# Fitting a helical minibinder to a needle protein co-chaperone

We start with a 94-residue minibinder of three helices, the first two of which supply most of its contact with the target. That target is an EscE/YscE/SsaE family type III secretion system needle protein co-chaperone from Chromatiaceae. Every structure and outcome here comes from computation, with nothing measured at the bench.

Target sequence: MTEHHQDQDEPWFEIERRLRDDDEGRERDALQQRLEEAARAVKRQMDVGVSPAEFGGLQAIHQGLEAGIDVIQRVWRVHHPRA

Starting design: PEELEVVAKELAFAKALLEAIAEEPEFSPEQKKKLLKLLDQHAMAVIELFIMAMEALEEGEIDEEEILEIIREKLEKLKKRLKKAIKELKEENQ

Co-folded model of the target and the binder:
């Protein structure tokens, strides 16, 4: 008796669906650019000179952003193998 | 910010697990395919959470401690879903 399970209330699945439906790579490029801009901001913050503890946190964030870019590209390619 | 660090660490963990599963000799090619797809889906959900956290911080309407609480709650749900899905996949091979 849960008629709401068909309506996707969970935002977590939207990016995969967007990438699957993204024949021209527009969503892939927009997401990648968003993460790249954040990565540059983190790198700039690290270059300013921070404490060792702050550097570790920023480095973890930067590594996560790079991992995210890799995953976006791989998932897009999985759904568009001939592109 | 701590909310970005928490999500970034989960994303890096998911990628490291993808790499470890690809090299695991005990998994069949079919098991590896299912596990890698599951982890890709998890990682995509974590990426969406990362973007949401960044946008919330940029808007500044919600204070950082509240953003962190929201992010931790959503991340916990994703981890729980992943653990359940992995457990179910292992039971299918029994």

The binder's first helix lies along the target from G57 to D70. Its second helix sets M44 and I47 against a hydrophobic patch that includes target I15, L19, V71 and I72, while its third reaches the target loop holding W12 and F13. Salt bridges join binder K15, D40, E58 and R81 to target D70, R74, R34 and E10, respectively.

Each trial mutates the best design so far, which we call the reference, and is compared with it.

## 1. L18I

We begin in the first helix with L18I, and predicted affinity increases sharply. Leucine only grazes target R74, whereas isoleucine settles against it. Isoleucine branches closer to the backbone, which may put its bulk beside the arginine's hydrocarbon stem. Elsewhere, binder K15 gains target V71, and target W12 trades binder E48 and K74 for Q41 and R81. We carry L18I forward.

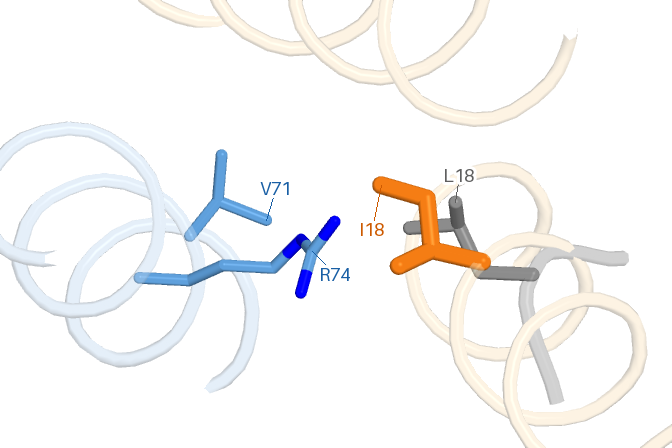
L18I beside target V71 and R74, with the old side chain gray, the new one orange and target residues blue. The close-ups each come from a single predicted structure, whose polar contacts are dashed; the text counts only contacts that most of the models share.

## 2. A8G, F50M and K77A

Now take one mutation in each helix: A8G, F50M and K77A. Predicted binding is essentially unchanged. Glycine gives up target I61 and only brushes A60 and G64. Methionine keeps the phenylalanine's contact with target L65 but loses I61 and G64, and position 77 has no lasting contact either way. The combination is tolerated, but the reference stays.

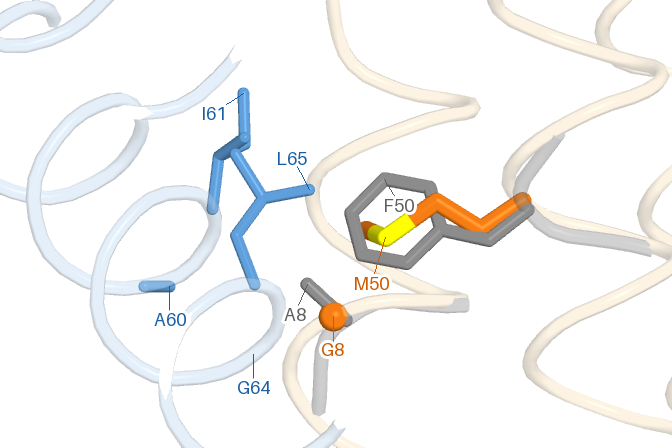
F50M and A8G with target A60, I61, G64 and L65.

## 3. I18V

Back in the first helix, I18V underperforms by a wide margin in silico. Valine loses the contact with target R74, and binder L11 and K15 let go of target A67 and V71. Valine branches as isoleucine does but is a carbon shorter. Taken with leucine, this suggests that the site needs both early branching and reach.

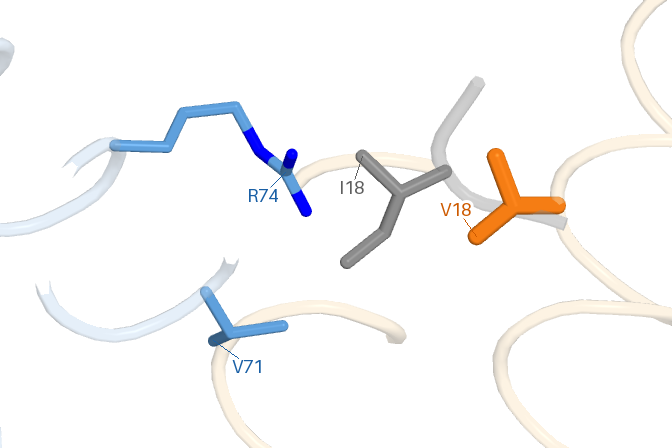
I18V near target V71 and R74.

## 4. A8F

With A8F, also in the first helix, predicted binding is much weaker. Alanine touches target I61, while the ring reaches I61, G64 and L65. Look at the neighbors, though: binder L4 loses target I61, and binder L11 shifts from target A67 and G68 to G64. The ring probably takes up too much room where the helices approach closely.

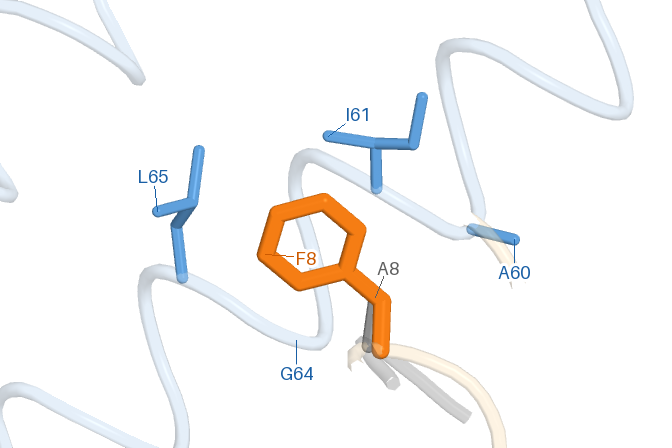
A8F with target A60, I61, G64 and L65.

## 5. Q41K

Moving to the second helix, Q41K leaves predicted affinity about level. Glutamine rests against target W12 and E16; lysine forms a salt bridge with E16 and touches F13 in place of W12. An exposed charge pair may gain little, since both partners give up contact with water. The reference keeps its glutamine.

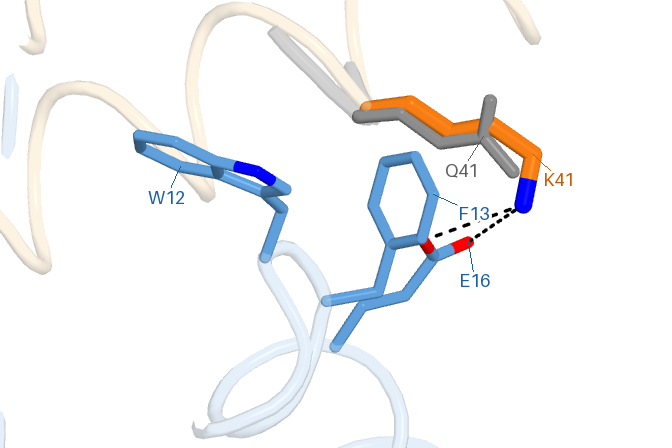
Q41K beside target W12, F13 and E16.

## 6. D40N

One residue earlier, D40N is expected to reduce affinity. Asparagine still touches target V75, but the aspartate's salt bridge to target R74 is gone. The two side chains are nearly the same size and shape, so the missing negative charge is the likely cause.

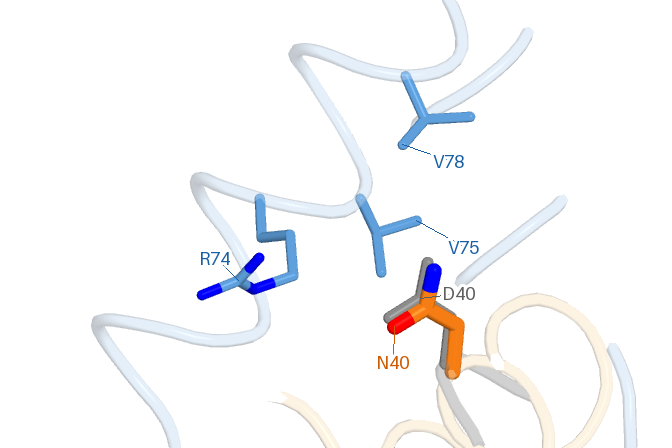
D40N with target R74, V75 and V78.

## 7. K9S, A43V and F50V

Combine K9S in the first helix with A43V and F50V in the second, and predicted affinity decreases steeply. Serine loses target A60, while position 43 keeps target V71. Valine at 50 abandons the ring's contacts with target I61, G64 and L65 and merely skims L35. Losing that hydrophobic cover is a plausible cause, but we cannot separate the three mutations.

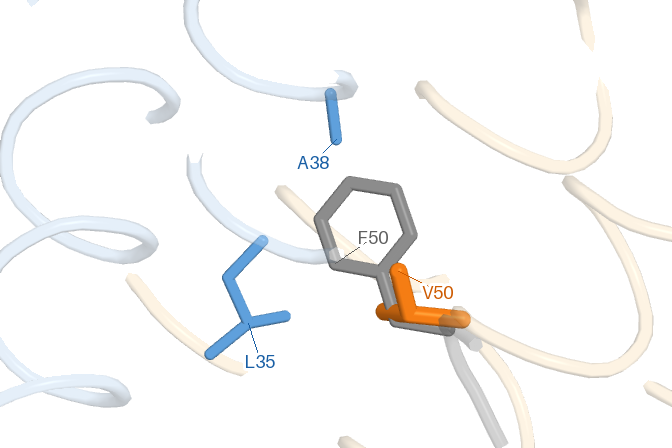
F50V near target L35 and A38, with the old binder laid onto the new pose.

## 8. P1A, Q41N and I47A

Here we have P1A at the binder's amino terminus, with Q41N and I47A in the second helix. The variant underperforms heavily in silico and cannot be placed reliably on the target, so we know only the old contacts. Binder P1 hardly meets target I61, Q41 lies against target W12 and E16, and I47 nestles among target G68, V71 and I72. Shrinking that isoleucine could leave a cavity, although the other mutations may contribute.

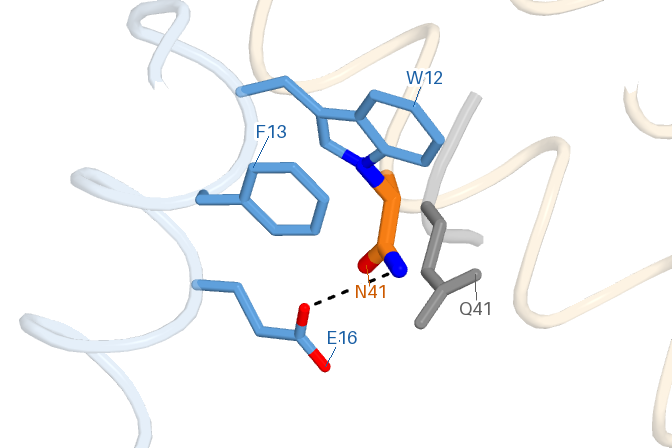
Q41N with target W12, F13 and E16.

## 9. A45P

A45P, in the middle of the second helix, makes predicted binding far weaker. The position switches from target W12 to F13, and farther along, binder F50 and M54 lose target G64 and L65, respectively. Proline cannot donate a backbone hydrogen bond, so it may distort a helix that carries much of the interface.

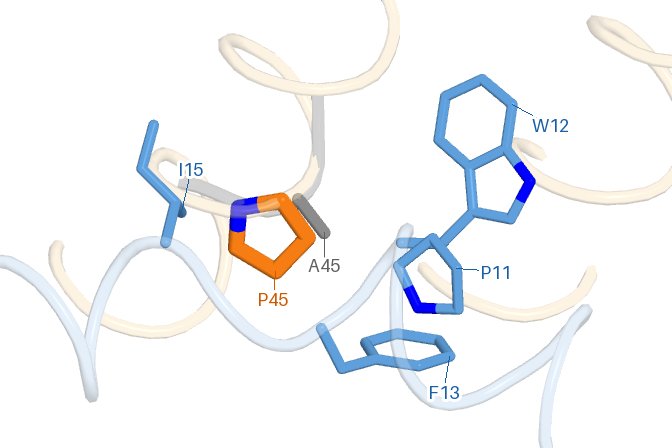
A45P beside target P11, W12, F13 and I15.

## 10. A8R

We return to the first helix for A8R, which is expected to reduce affinity greatly. No dependable arrangement of the complex emerges, so there are no new contacts to read. Alanine fits against target I61, and a long, charged side chain probably finds no room there. That agrees with the result for phenylalanine and the tolerance of glycine in trial 2.

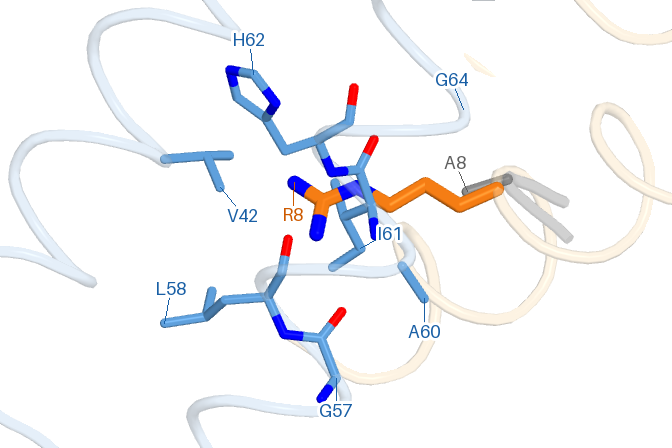
A8R laid onto the earlier design's pose, with target V42, G57, L58, A60, I61, H62 and G64.

## 11. K15R

Farther along that helix, K15R performs on a par with the reference in silico. Both side chains lie against target A67, D70 and V71 and form a salt bridge with D70. A positive charge on a long stem seems to serve in either form, and lysine stays.

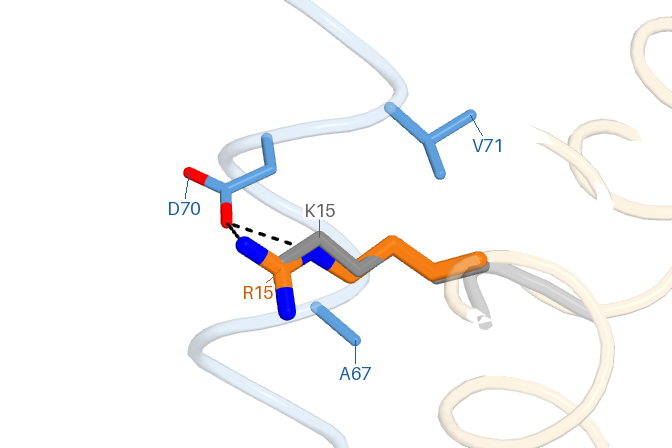
K15R with target A67, D70 and V71.

## 12. D40E

In the second helix, D40E barely moves predicted affinity. Glutamate preserves both the salt bridge to target R74 and the contact with target V75. Compare this with asparagine, and charge appears to matter more here than exact length. The reference retains aspartate.

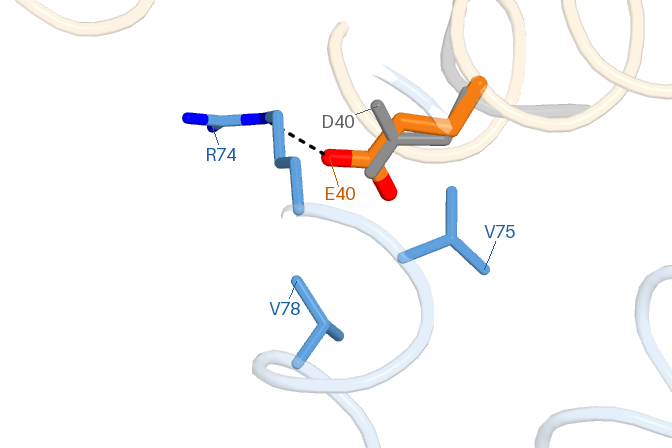
D40E beside target R74, V75 and V78.

## 13. L4F, E5V and Q41M

With L4F and E5V in the first helix and Q41M in the second, predicted binding is weaker. Position 4 still meets target I61, and valine at 5 keeps target G57 while adding I61. Methionine touches target W12 and F13 but leaves E16. Binder F50 and M54 also lose target G64 and L65. Those losses may outweigh the added hydrophobic contact, though no single mutation can be blamed.

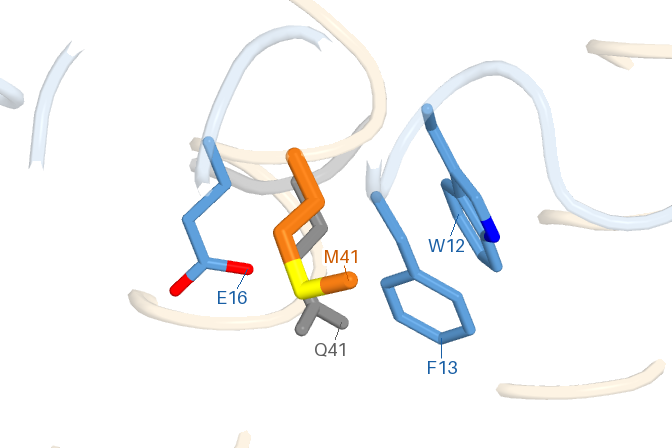
Q41M near target W12, F13 and E16.

## 14. K33R, Q41K and M44L

Next come K33R, Q41K and M44L, all in the second helix, and together they outperform the reference in silico. Position 33 has no lasting contact before or after. Lysine at 41 keeps target W12, forms a salt bridge with E16, and hydrogen bonds to the backbone of D9 and E10. Leucine at 44 retains the methionine's contacts with target I15, L19 and V75 and adds E16.

Remember that Q41K alone makes little difference. Perhaps the less flexible leucine helps seat the lysine against the target loop, but the gain belongs to the set, and we carry all three forward.

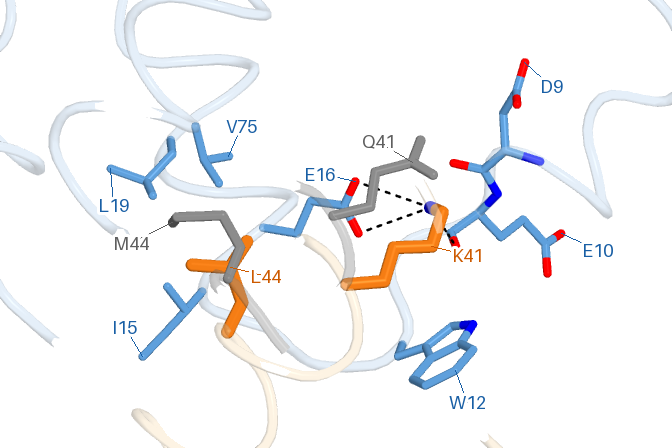
M44L and Q41K with target D9, E10, W12, I15, E16, L19 and V75.

## 15. L4F, F50I and E58W

On this new reference we try L4F in the first helix with F50I and E58W in the second. Predicted affinity decreases sharply. Position 4 keeps target I61, but isoleucine at 50 loses target I61 and G64 and only brushes L35 and L65. Tryptophan at 58 removes the salt bridge to target R34 and finds no steady partner, although binder E55 now pairs with R34. As in trial 7, losing the ring at 50 is a suspect, but it is not tested alone.

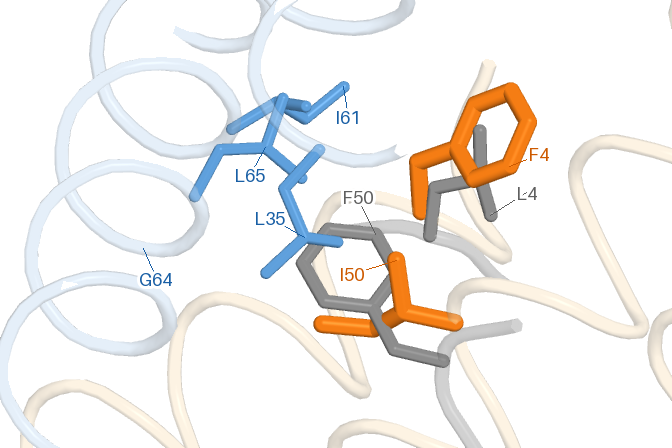
F50I and L4F with target L35, I61, G64 and L65.

## 16. L11I, K37Q and L38I

L11I in the first helix, with K37Q and L38I in the second, leaves predicted binding much the same. Position 11 keeps target A67 and exchanges G68 for G64. Glutamine at 37 drops a salt bridge to target D9, and position 38 loses a faint touch on target W12. New contacts, from binder A45 to target W12 and binder E55 to target R34, may compensate. The reference stands.

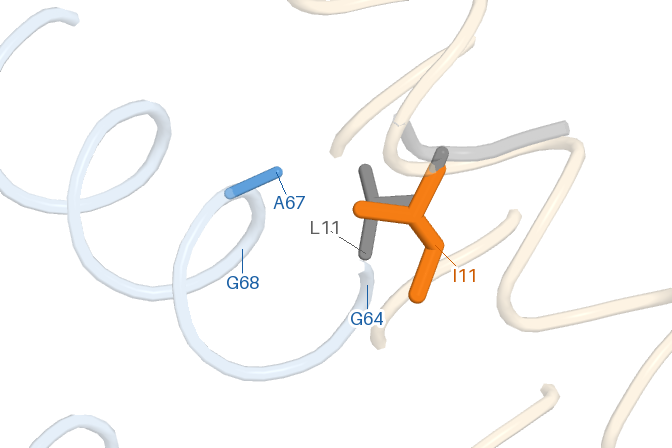
L11I beside target G64, A67 and G68.

## What this target wants from a binder

The best design overall comes from trial 14. It carries L18I, K33R, Q41K and M44L, its interface is modelled with confidence, and its predicted binding is far stronger than that of the start.

Final design: PEELEVVAKELAFAKALIEAIAEEPEFSPEQKRKLLKLLDKHALAVIELFIMAMEALEEGEIDEEEILEIIREKLEKLKKRLKKAIKELKEENQ

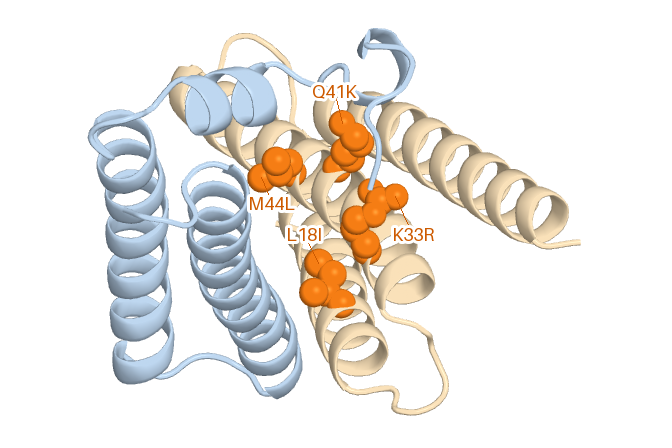
The whole final complex, with the target pale blue, the binder pale orange and side chains that differ from the start as orange spheres.

Along the binder's first helix, the predictions favor a small residue at 8, next to target I61, and isoleucine at 18, against target R74. Position 15 pairs with target D70 about equally well as lysine or arginine.

Along the second helix, they favor a negative charge at 40 for target R74, and a hydrophobic face in which L44 covers target I15, L19 and V75, I47 covers target G68, V71 and I72, and F50 covers target I61, G64 and L65. Lysine at 41, reaching target E16 and the nearby backbone, is favored in the company of L44 and R33.

The predictions argue against bulk at 8, valine at 18, a neutral amide at 40 and proline at 45. More tentatively, because the mutations come in groups, they discourage alanine at 47 and valine or isoleucine at 50, where the longer methionine is tolerated.